Designing an antibody against an AraC/XylS-type helix-turn-helix domain

A largely helical surface that mixes aromatic rings and small aliphatic groups with arginines and glutamines poses a chemical problem: a binder must cover the nonpolar parts without stranding the polar ones away from water. Our target, an HTH araC/xylS-type domain-containing protein from Actinomycetes, presents such a surface to an antibody Fv. All structures and binding outcomes here are computed predictions, not measurements.

Target sequence: MVEAMHDNLGDSFTADDMARTAVFSKYHFIRLFRQTTGVTPGRFLAALRIQEAQRLLLATDLSVAEISQRVGYASVGTFSSRFKLRVGLSPSAYREQACSSGTA

Starting Fv: VH: DVQLVESGGGLVQPGGSRKLSCAASGFTFSEYNMHWVRQAPEMGLEWVAYIFDDGSETYYGDTVKGRFTISRDNPKNTLFLQMTSLRSEDTAMYYCARWEFTFTSPILALQYWGQGTSVTVSS VL: NIMLTQSPSSLAVSAGERVTMSCKSTQSLLLSQVNKNFLAWYQQKPGQSPKLLIYWASNRASGVPDRFTGSGSGTDFTLTINSVQPEDLAVYYCHQTIRGRTFGGGTKLEIK

Structure prediction before any mutation:
């Protein structure tokens, strides 16, 4: 579990890392991935990080700082601002809203 | 609500041309990649073409490459498929479909489909 | 290009029965760095447009009943309907999107 998150989302995973694991050049991998999926590997990874952060905020008691590190952000401030930009709420507010709509 | 409505189908002779339209509503059309998928009578689904949200790149299936052109008019929320040199094997129901990717919903699948428009290529 | 082979081509079962159908790919659909298989399942009821059921091999799309379960990884994938309902009469297609765009040939499900 922790190894999978560390290897996949928690690392500074980049297009360079994806390309180096095979006989593919970085250039060829980025082009093929974008051609196939319609998005760059970097944009896809960013979306996966936000999705995992949402899951952790609802499923665990981990602090925002701990979640930030687990999903691969160097700083809580950067994580929080990007999360708010994409989700519309800060990480804290997102977690709190889900608790309010659930049970007392 | 997301809605996709295809039009422009009908009967056409072999070698002829036809331009299909897909009118989009209920979402910000210019933020989504769009696809055409077709289905011949009593047959399976075949991917035809797709176009990036800004129109910058287009891709085609091998069976239509060189004959079909996908395009979009973002201000008018409309997707197009220009078909030329039509053959009997192009007879199909043609669907437009929205490719699903947002930062909060990175599905990478065809989430919304139109009802289709029928093209019949017959002499 | 990747080929997807679905089996069986058709089957008929009674309501309430468990159904499985297979989709096999000539190449792996797994992007191991993020542990995601780029395979989707679509349902097409008679006279209707296709509807997304499953994405990333095992994730149910919004509004899809719990009885639909996707499983598998790499090259071998399965769609399971745990207790088939009359409204599940349809053709089911798998679709891959990591190496081009390929639909399988479909599996037709009939209810006795």
């Amino acid at each position: 579990m922790v190894e999978a998150m560390h290897d996949n989302l928690g690392d500074s995973f980049t297009a360079d890392d994806m390309a180096r694991t095979a006989v593919f050049s970085k250039y060829h991998f980025i082009r093929l991935f974008r051609q196939t999926t319609g998005v760059t590997p970097g944009r896809f990874l960013a979306a996966l990080r936000i999705q995992e952060a949402q899951r952790l905020l609802l499923a665990t008691d981990l602090s925002v700082a701990e979640i930030s590190q687990r999903v691969g952000y160097a700083s809580v401030g950067t994580f929080s601002s990007r999360f708010k930009l994409r989700v519309g709420l800060s990480p804290s507010a997102y977690r709190e809203q889900a608790c309010s709509s659930g049970t007392a | 609500d997301v809605q996709l409505v295809e039009s422009g189908g009908g009967l056409v002779q072999p070698g002829g041309s036809r331009k299909l339209s897909c009118a989009a509503s209920g979402f910000t059309f210019s933020e989504y990649n769009m696809h055409w998928v077709r289905q011949a009578p009593e047959m399976g689904l075949e991917w035809v073409a797709y176009i990036f949200d800004d129109g910058s790149e287009t891709y085609y299936g091998d069976t239509v490459k060189g004959r079909f052109t996908i395009s979009r008019d973002n201000p008018k929320n409309t997707l197009f498929l220009q078909m030329t040199s039509l053959r009997s094997e192009d007879t199909a129901m043609y669907y437009c479909a929205r490719w699903e990717f947002t930062f909060t919903s990175p599905i990478l699948a065809l989430q919304y489909w139109g009802q289709g428009t029928s093209v019949t290529v017959s002499s | 290009n990747i080929m997807l082979t679905q089996s069986p081509s058709s089957l008929a079962v009674s309501a309430g029965e468990r159904v499985t159908m297979s989709c096999k790919s000539t190449q792996s659909l797994l992007l191991s760095q993020v542990n995601k298989n780029f395979l989707a399942w679509y349902q097409q009821k008679p006279g209707q447009s296709p509807k997304l059921l499953i994405y990333w091999a095992s994730n149910r799309a919004s509004g899809v009943p719990d009885r639909f379960t996707g499983s598998g990884s790499g090259t071998d994938f399965t769609l399971t309907i745990n207790s088939v309902q009359p409204e599940d009469l349809a053709v089911y297609y798998c679709h891959q999107t990591i190496r081009g765009r390929t639909f399988g040939g479909g599996t037709k499900l009939e209810i006795k």

H: and L: mark heavy- and light-chain residues, and unprefixed residues belong to the target. Numbering runs sequentially along each chain. Each design is built on, and compared with, the best so far, called the incumbent.

Design 1. The model suggests that H:P106I/L:L31F leaves affinity much the same in kind of site but higher than before. In CDR-H3, H:I106 keeps the proline's contacts with F44, A47 and Q51 and adds L48. In CDR-L1, L:F31 extends the leucine's reach from F33 to L32, T36 and T37. The pose shifts, bringing a salt bridge from H:D53 to R43 and a backbone hydrogen bond from H:F103 to Q51. Fuller nonpolar coverage plausibly helps, though neither change is isolated. Both are carried forward.

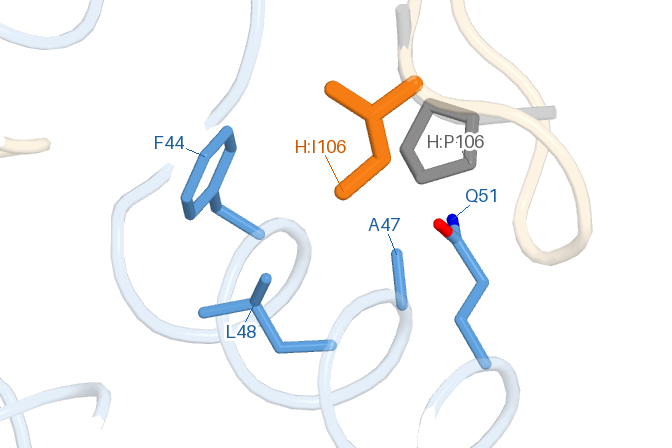
H:P106I beside F44, A47, L48 and Q51, with the old side chain gray, the new one orange and target residues blue. Only one of the repeated predictions is pictured each time, with dashes for its possible hydrogen bonds; the text goes by what most predictions agree on, which may be fewer bonds.

Design 2. For the H:E57Y/L:Q33W variant, predicted binding stays about the same. In CDR-H2, tyrosine replaces a salt bridge to R34 with simple contact. In CDR-L1, tryptophan keeps F29 and F33 and adds M1 and F24, but a backbone hydrogen bond to V2 disappears. Gains and losses may cancel, and the incumbent stays.

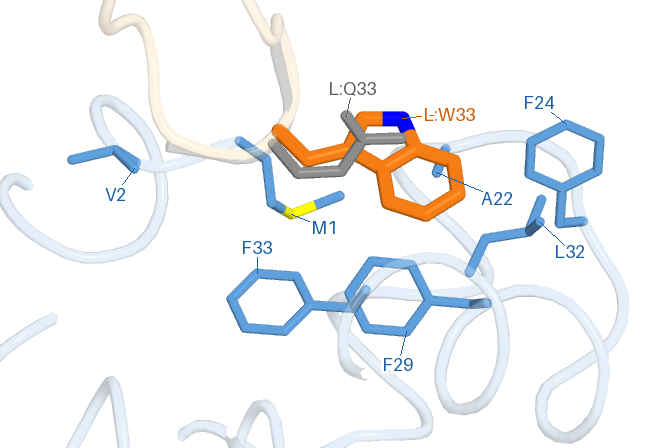
L:Q33W with M1, V2, F24, F29 and F33.

Design 3. The H:S105Q variant is expected to bind more strongly than the incumbent. This CDR-H3 position only grazes Q51 before and after, and the H:D53 salt bridge to R43 is lost, so the contacts do not explain the gain. The change is kept.

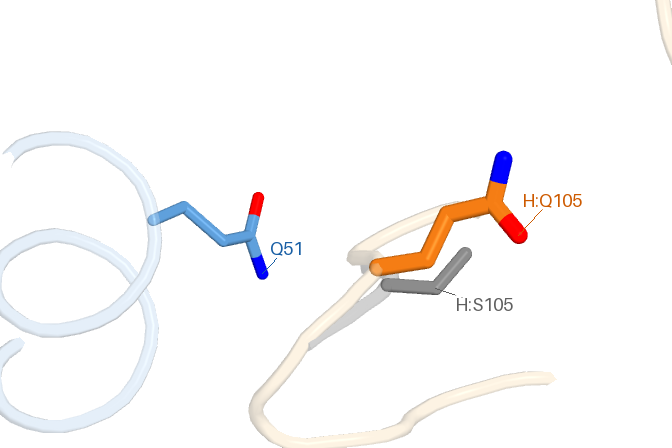
H:S105Q near Q51.

Design 4. After H:L108F/L:V34I, the modelled binder holds the target about as tightly as the incumbent does. In CDR-H3, H:F108 adds V39 and F44 to the leucine's contact with T37. In CDR-L1, L:I34 adds M1, V2 and F33 to the valine's contact with F44. However, H:F101 loses F44, so some coverage may simply be changing hands. Neither change is kept.

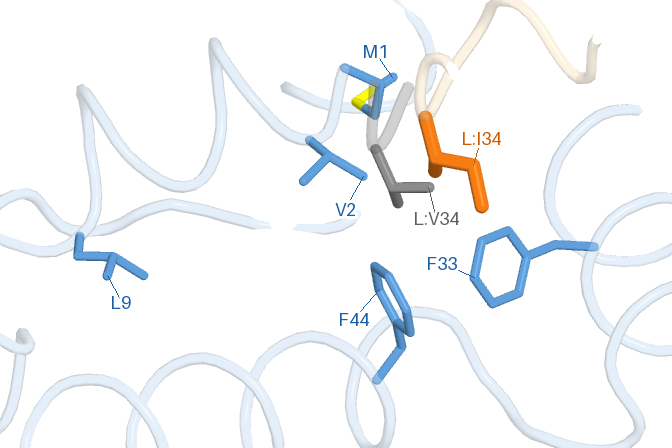
L:V34I with M1, V2, F33 and F44.

Design 5. Relative to the incumbent, H:F103L/H:L108F makes a far poorer predicted binder. H:F108 spreads out as before. Leucine at H:103 retains A46, A47 and R86 but loses R43, while H:T104 leaves Q54. An aromatic face can lie along an arginine in a way leucine cannot, which suggests the missing ring is responsible. The incumbent stands.

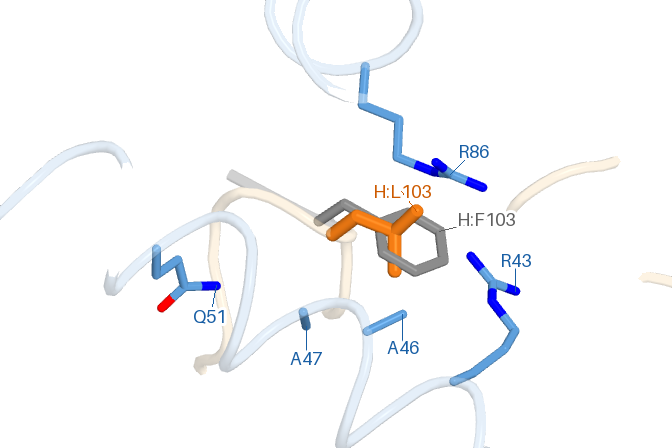
H:F103L with R43, A46, A47, Q51 and R86.

Design 6. The H:F52L/H:T102L variant is predicted to bind less strongly. In CDR-H2, H:F52 rests against R34 and G38, whereas leucine reaches only G38. Position H:102 stays marginal to A47 and Q51. Losing a ring beside an arginine is again a plausible cause, though the changes are not separated. Both are dropped.

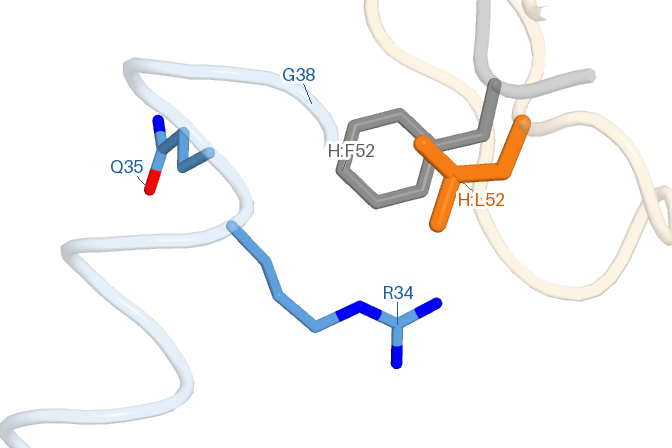
H:F52L with R34, Q35 and G38.

Design 7. The model suggests that H:T102V/H:I106P leaves affinity far lower than before. The restored proline touches F44 but gives up the isoleucine's A47, L48 and Q51. H:V102 has no lasting target contact, and the H:F103 backbone bond to Q51 vanishes. Together with design 1, this hints that isoleucine fits this helix better, although the valine may share the blame. The incumbent remains.

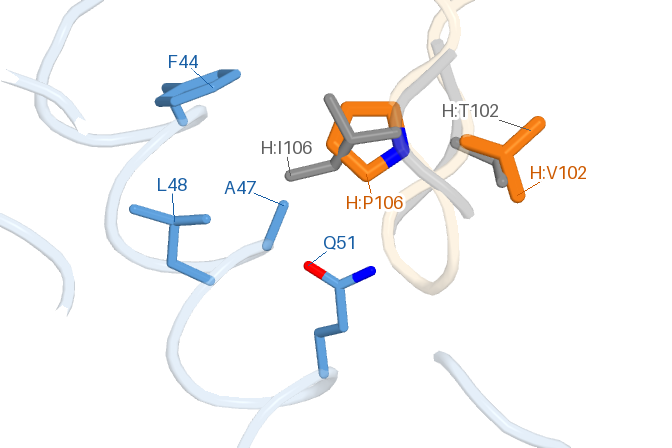
H:I106P and H:T102V with F44, A47, L48 and Q51.

Design 8. For the H:F101Q variant, predicted binding deteriorates sharply. The CDR-H3 phenylalanine lies against V39, F44 and A47, while glutamine merely brushes G38, V39 and R43. The damage spreads: H:W99 no longer nestles against T37, and hydrogen bonds from H:F103 to Q51 and from L:R101 to Q35 are lost. A polar amide seems a poor substitute on this nonpolar patch, and it is rejected.

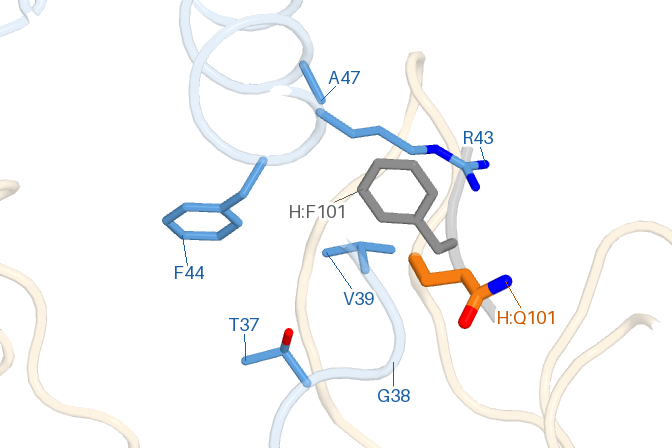
H:F101Q with G38, V39, R43, F44 and A47.

Design 9. The H:L108F variant is expected to bind on par with the incumbent, which stays. The ring again adds V39 and F44 to T37, so more contact need not mean higher predicted affinity. Since this change is neutral alone, the loss in design 5 points more firmly to H:F103L.

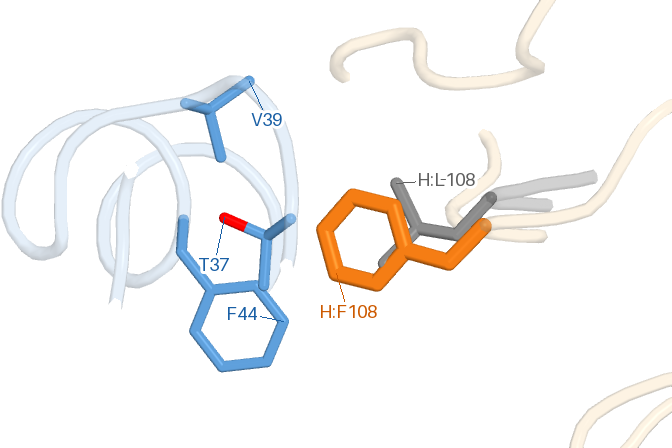
H:L108F with T37, V39 and F44.

Design 10. After H:T102R/H:L108F/L:V34I/L:I98V, the binder is predicted to hold the target more tightly than the incumbent does. H:F108 covers T37, V39 and F44, and L:I34 covers V2, F33 and F44, but that pair was neutral in design 4. The difference therefore involves the other changes, separately or in combination. Yet H:R102 only skims A47 and Q51, as threonine did, and L:V98 in CDR-L3 keeps the same backbone bond to T36. The contacts leave the gain unexplained. All four changes are carried forward.

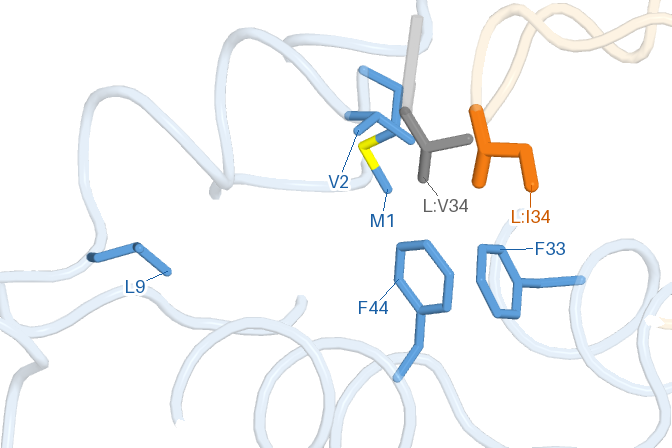
L:V34I with V2, F33 and F44.

Design 11. Relative to the incumbent, H:Y50F/H:D53N/H:E57D/H:W99F gives a much poorer predicted binder and is discarded. No reliable pose emerges, so we can reason only from the old contacts. Phenylalanine lacks the donors with which H:Y50 and H:W99 bond to the backbone of Q35 and T37. Aspartate shortens the side chain that pairs with R34, while H:D53 is only peripheral to R43. No single cause can be assigned.

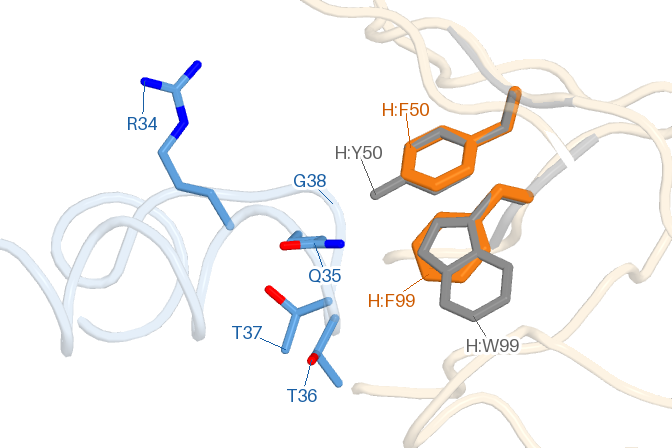
H:Y50F and H:W99F, laid onto the earlier design's pose, with R34, Q35, T36, T37 and G38.

Design 12. The H:F52P/H:I106M/H:F108Y/L:R101G variant is computed to bind far less strongly. Its placement is uncertain, and it is set aside. Proline removes the ring beside R34, and glycine removes the CDR-L3 arginine that bonds to the backbone of Q35 and T36. Methionine and tyrosine alter shape and polarity around F44. Any of these could contribute.

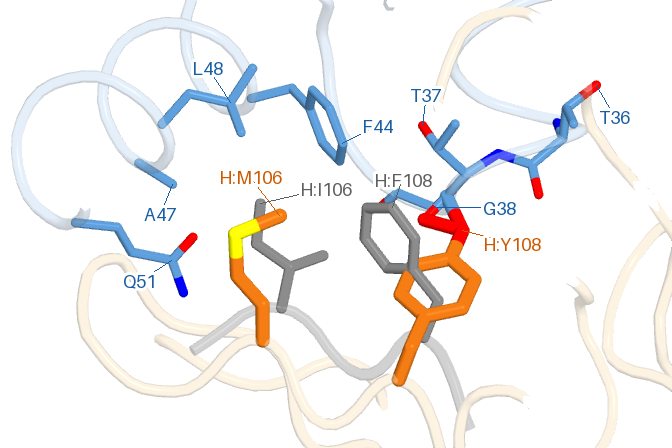
H:I106M and H:F108Y with T37, F44, A47 and L48.

Design 13. The model suggests that L:I34S leaves affinity far below the incumbent's. Isoleucine touches V2, F33 and F44, but serine makes no persistent contact. Its neighbours suffer too, as L:F31 loses L32 and L:Q33 loses F33. Since valine and isoleucine both serve here, the position appears to need a nonpolar side chain. Isoleucine stays.

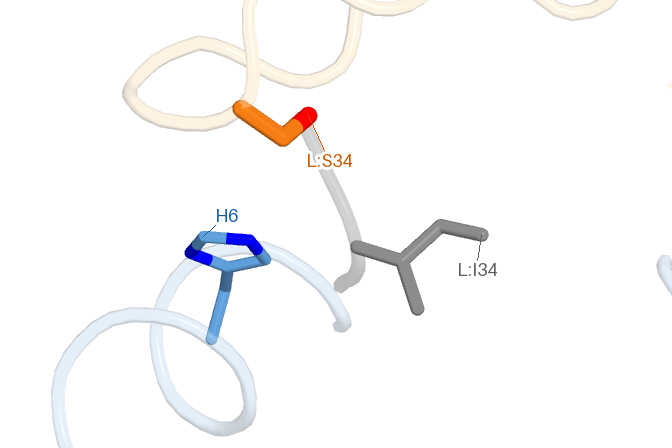
L:I34S, with the old binder laid onto the new pose, and the target histidine H6.

Design 14. For the H:Y50L/H:E57Y/H:F103I/L:F31L variant, predicted binding falls steeply, with no dependable pose. The changes remove the hydroxyl that bonds to Q35, the charge paired with R34, the ring beside R43 and R86, and the ring over L32, F33 and T36. H:E57Y was tolerated in design 2, so the others are likelier causes. None is kept.

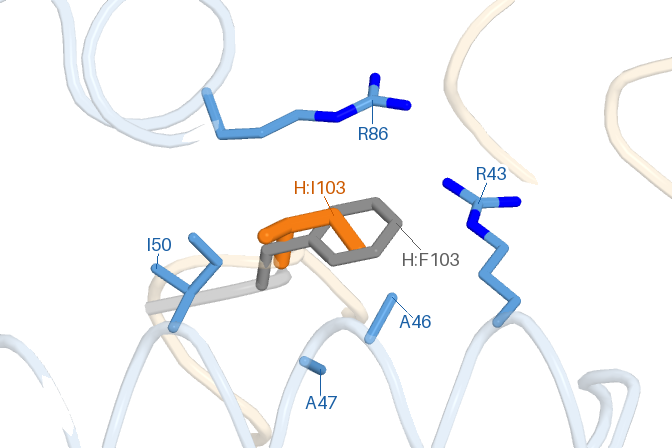
H:F103I with R43, A46, A47, I50 and R86.

Design 15. The H:Y50K/H:S56N/H:T104S/H:I106Y variant is expected to bind much more weakly than the incumbent, which remains. The model cannot place it with confidence. Lysine replaces the tyrosine bonded to Q35, serine drops a methyl group near Q54 and V87, and tyrosine may crowd F44 and A47. H:S56 is only at the fringe of R34. The effects cannot be separated.

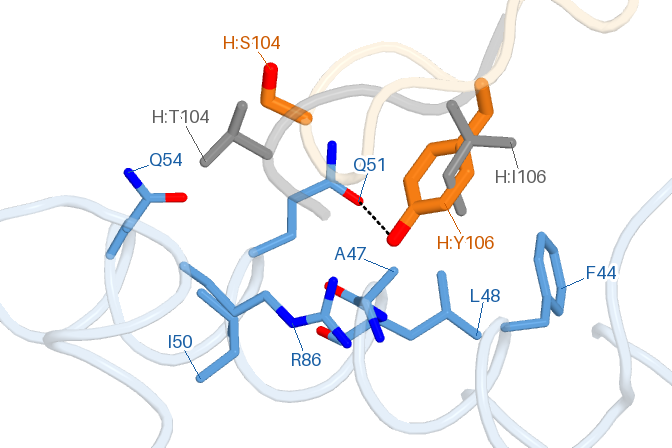
H:I106Y and H:T104S with F44, A47, Q51 and Q54.

Design 16. After H:I106N/L:I34K/L:V98Y/L:R101Q, the predicted hold on the target is far looser, and the pose is again unresolved. Asparagine and lysine replace both isoleucines that touch F44, plausibly a costly move on a nonpolar surface. The CDR-L3 changes also alter the residues bonded to Q35 and T36. This design is discarded.

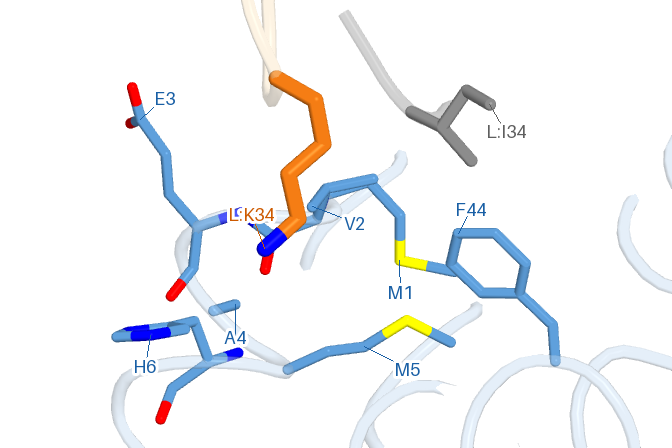
L:I34K, laid onto the earlier design's pose, with M1, V2 and F44.

The best overall is design 10, which carries H:T102R/H:S105Q/H:P106I/H:L108F/L:L31F/L:V34I/L:I98V. It has a confidently modelled interface and is predicted to bind far better than the starting Fv.

Final Fv: VH: DVQLVESGGGLVQPGGSRKLSCAASGFTFSEYNMHWVRQAPEMGLEWVAYIFDDGSETYYGDTVKGRFTISRDNPKNTLFLQMTSLRSEDTAMYYCARWEFRFTQIIFALQYWGQGTSVTVSS VL: NIMLTQSPSSLAVSAGERVTMSCKSTQSLLFSQINKNFLAWYQQKPGQSPKLLIYWASNRASGVPDRFTGSGSGTDFTLTINSVQPEDLAVYYCHQTVRGRTFGGGTKLEIK

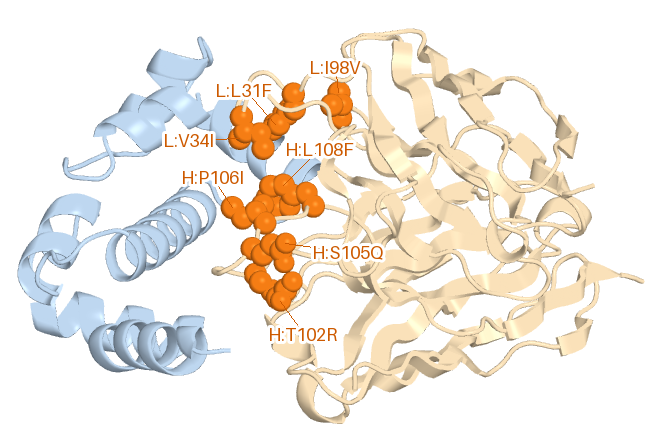
The whole final complex, with the target pale blue, the binder pale orange and side chains that differ from the start as orange spheres.

What does this target want? The predictions favor nonpolar cover over F33, V39, F44 and A47. The clearest cases are phenylalanine at H:101 and a branched aliphatic residue at L:34. Isoleucine at H:106 and phenylalanine at L:31 have support only in combination, and H:108 accepts leucine or phenylalanine. Aromatic rings are favored beside the target's arginines, with H:F103 at R43 and R86 and, less certainly, H:F52 at R34. H:Q105 is favored for reasons the contacts do not reveal.

The predictions also favor keeping H:Y50, H:W99 and L:R101, which hydrogen-bond to the backbone from Q35 to T37, although none is tested alone. What they disfavor is putting polar side chains on the nonpolar patch, trading the key rings for aliphatic groups, and replacing several contact residues at once.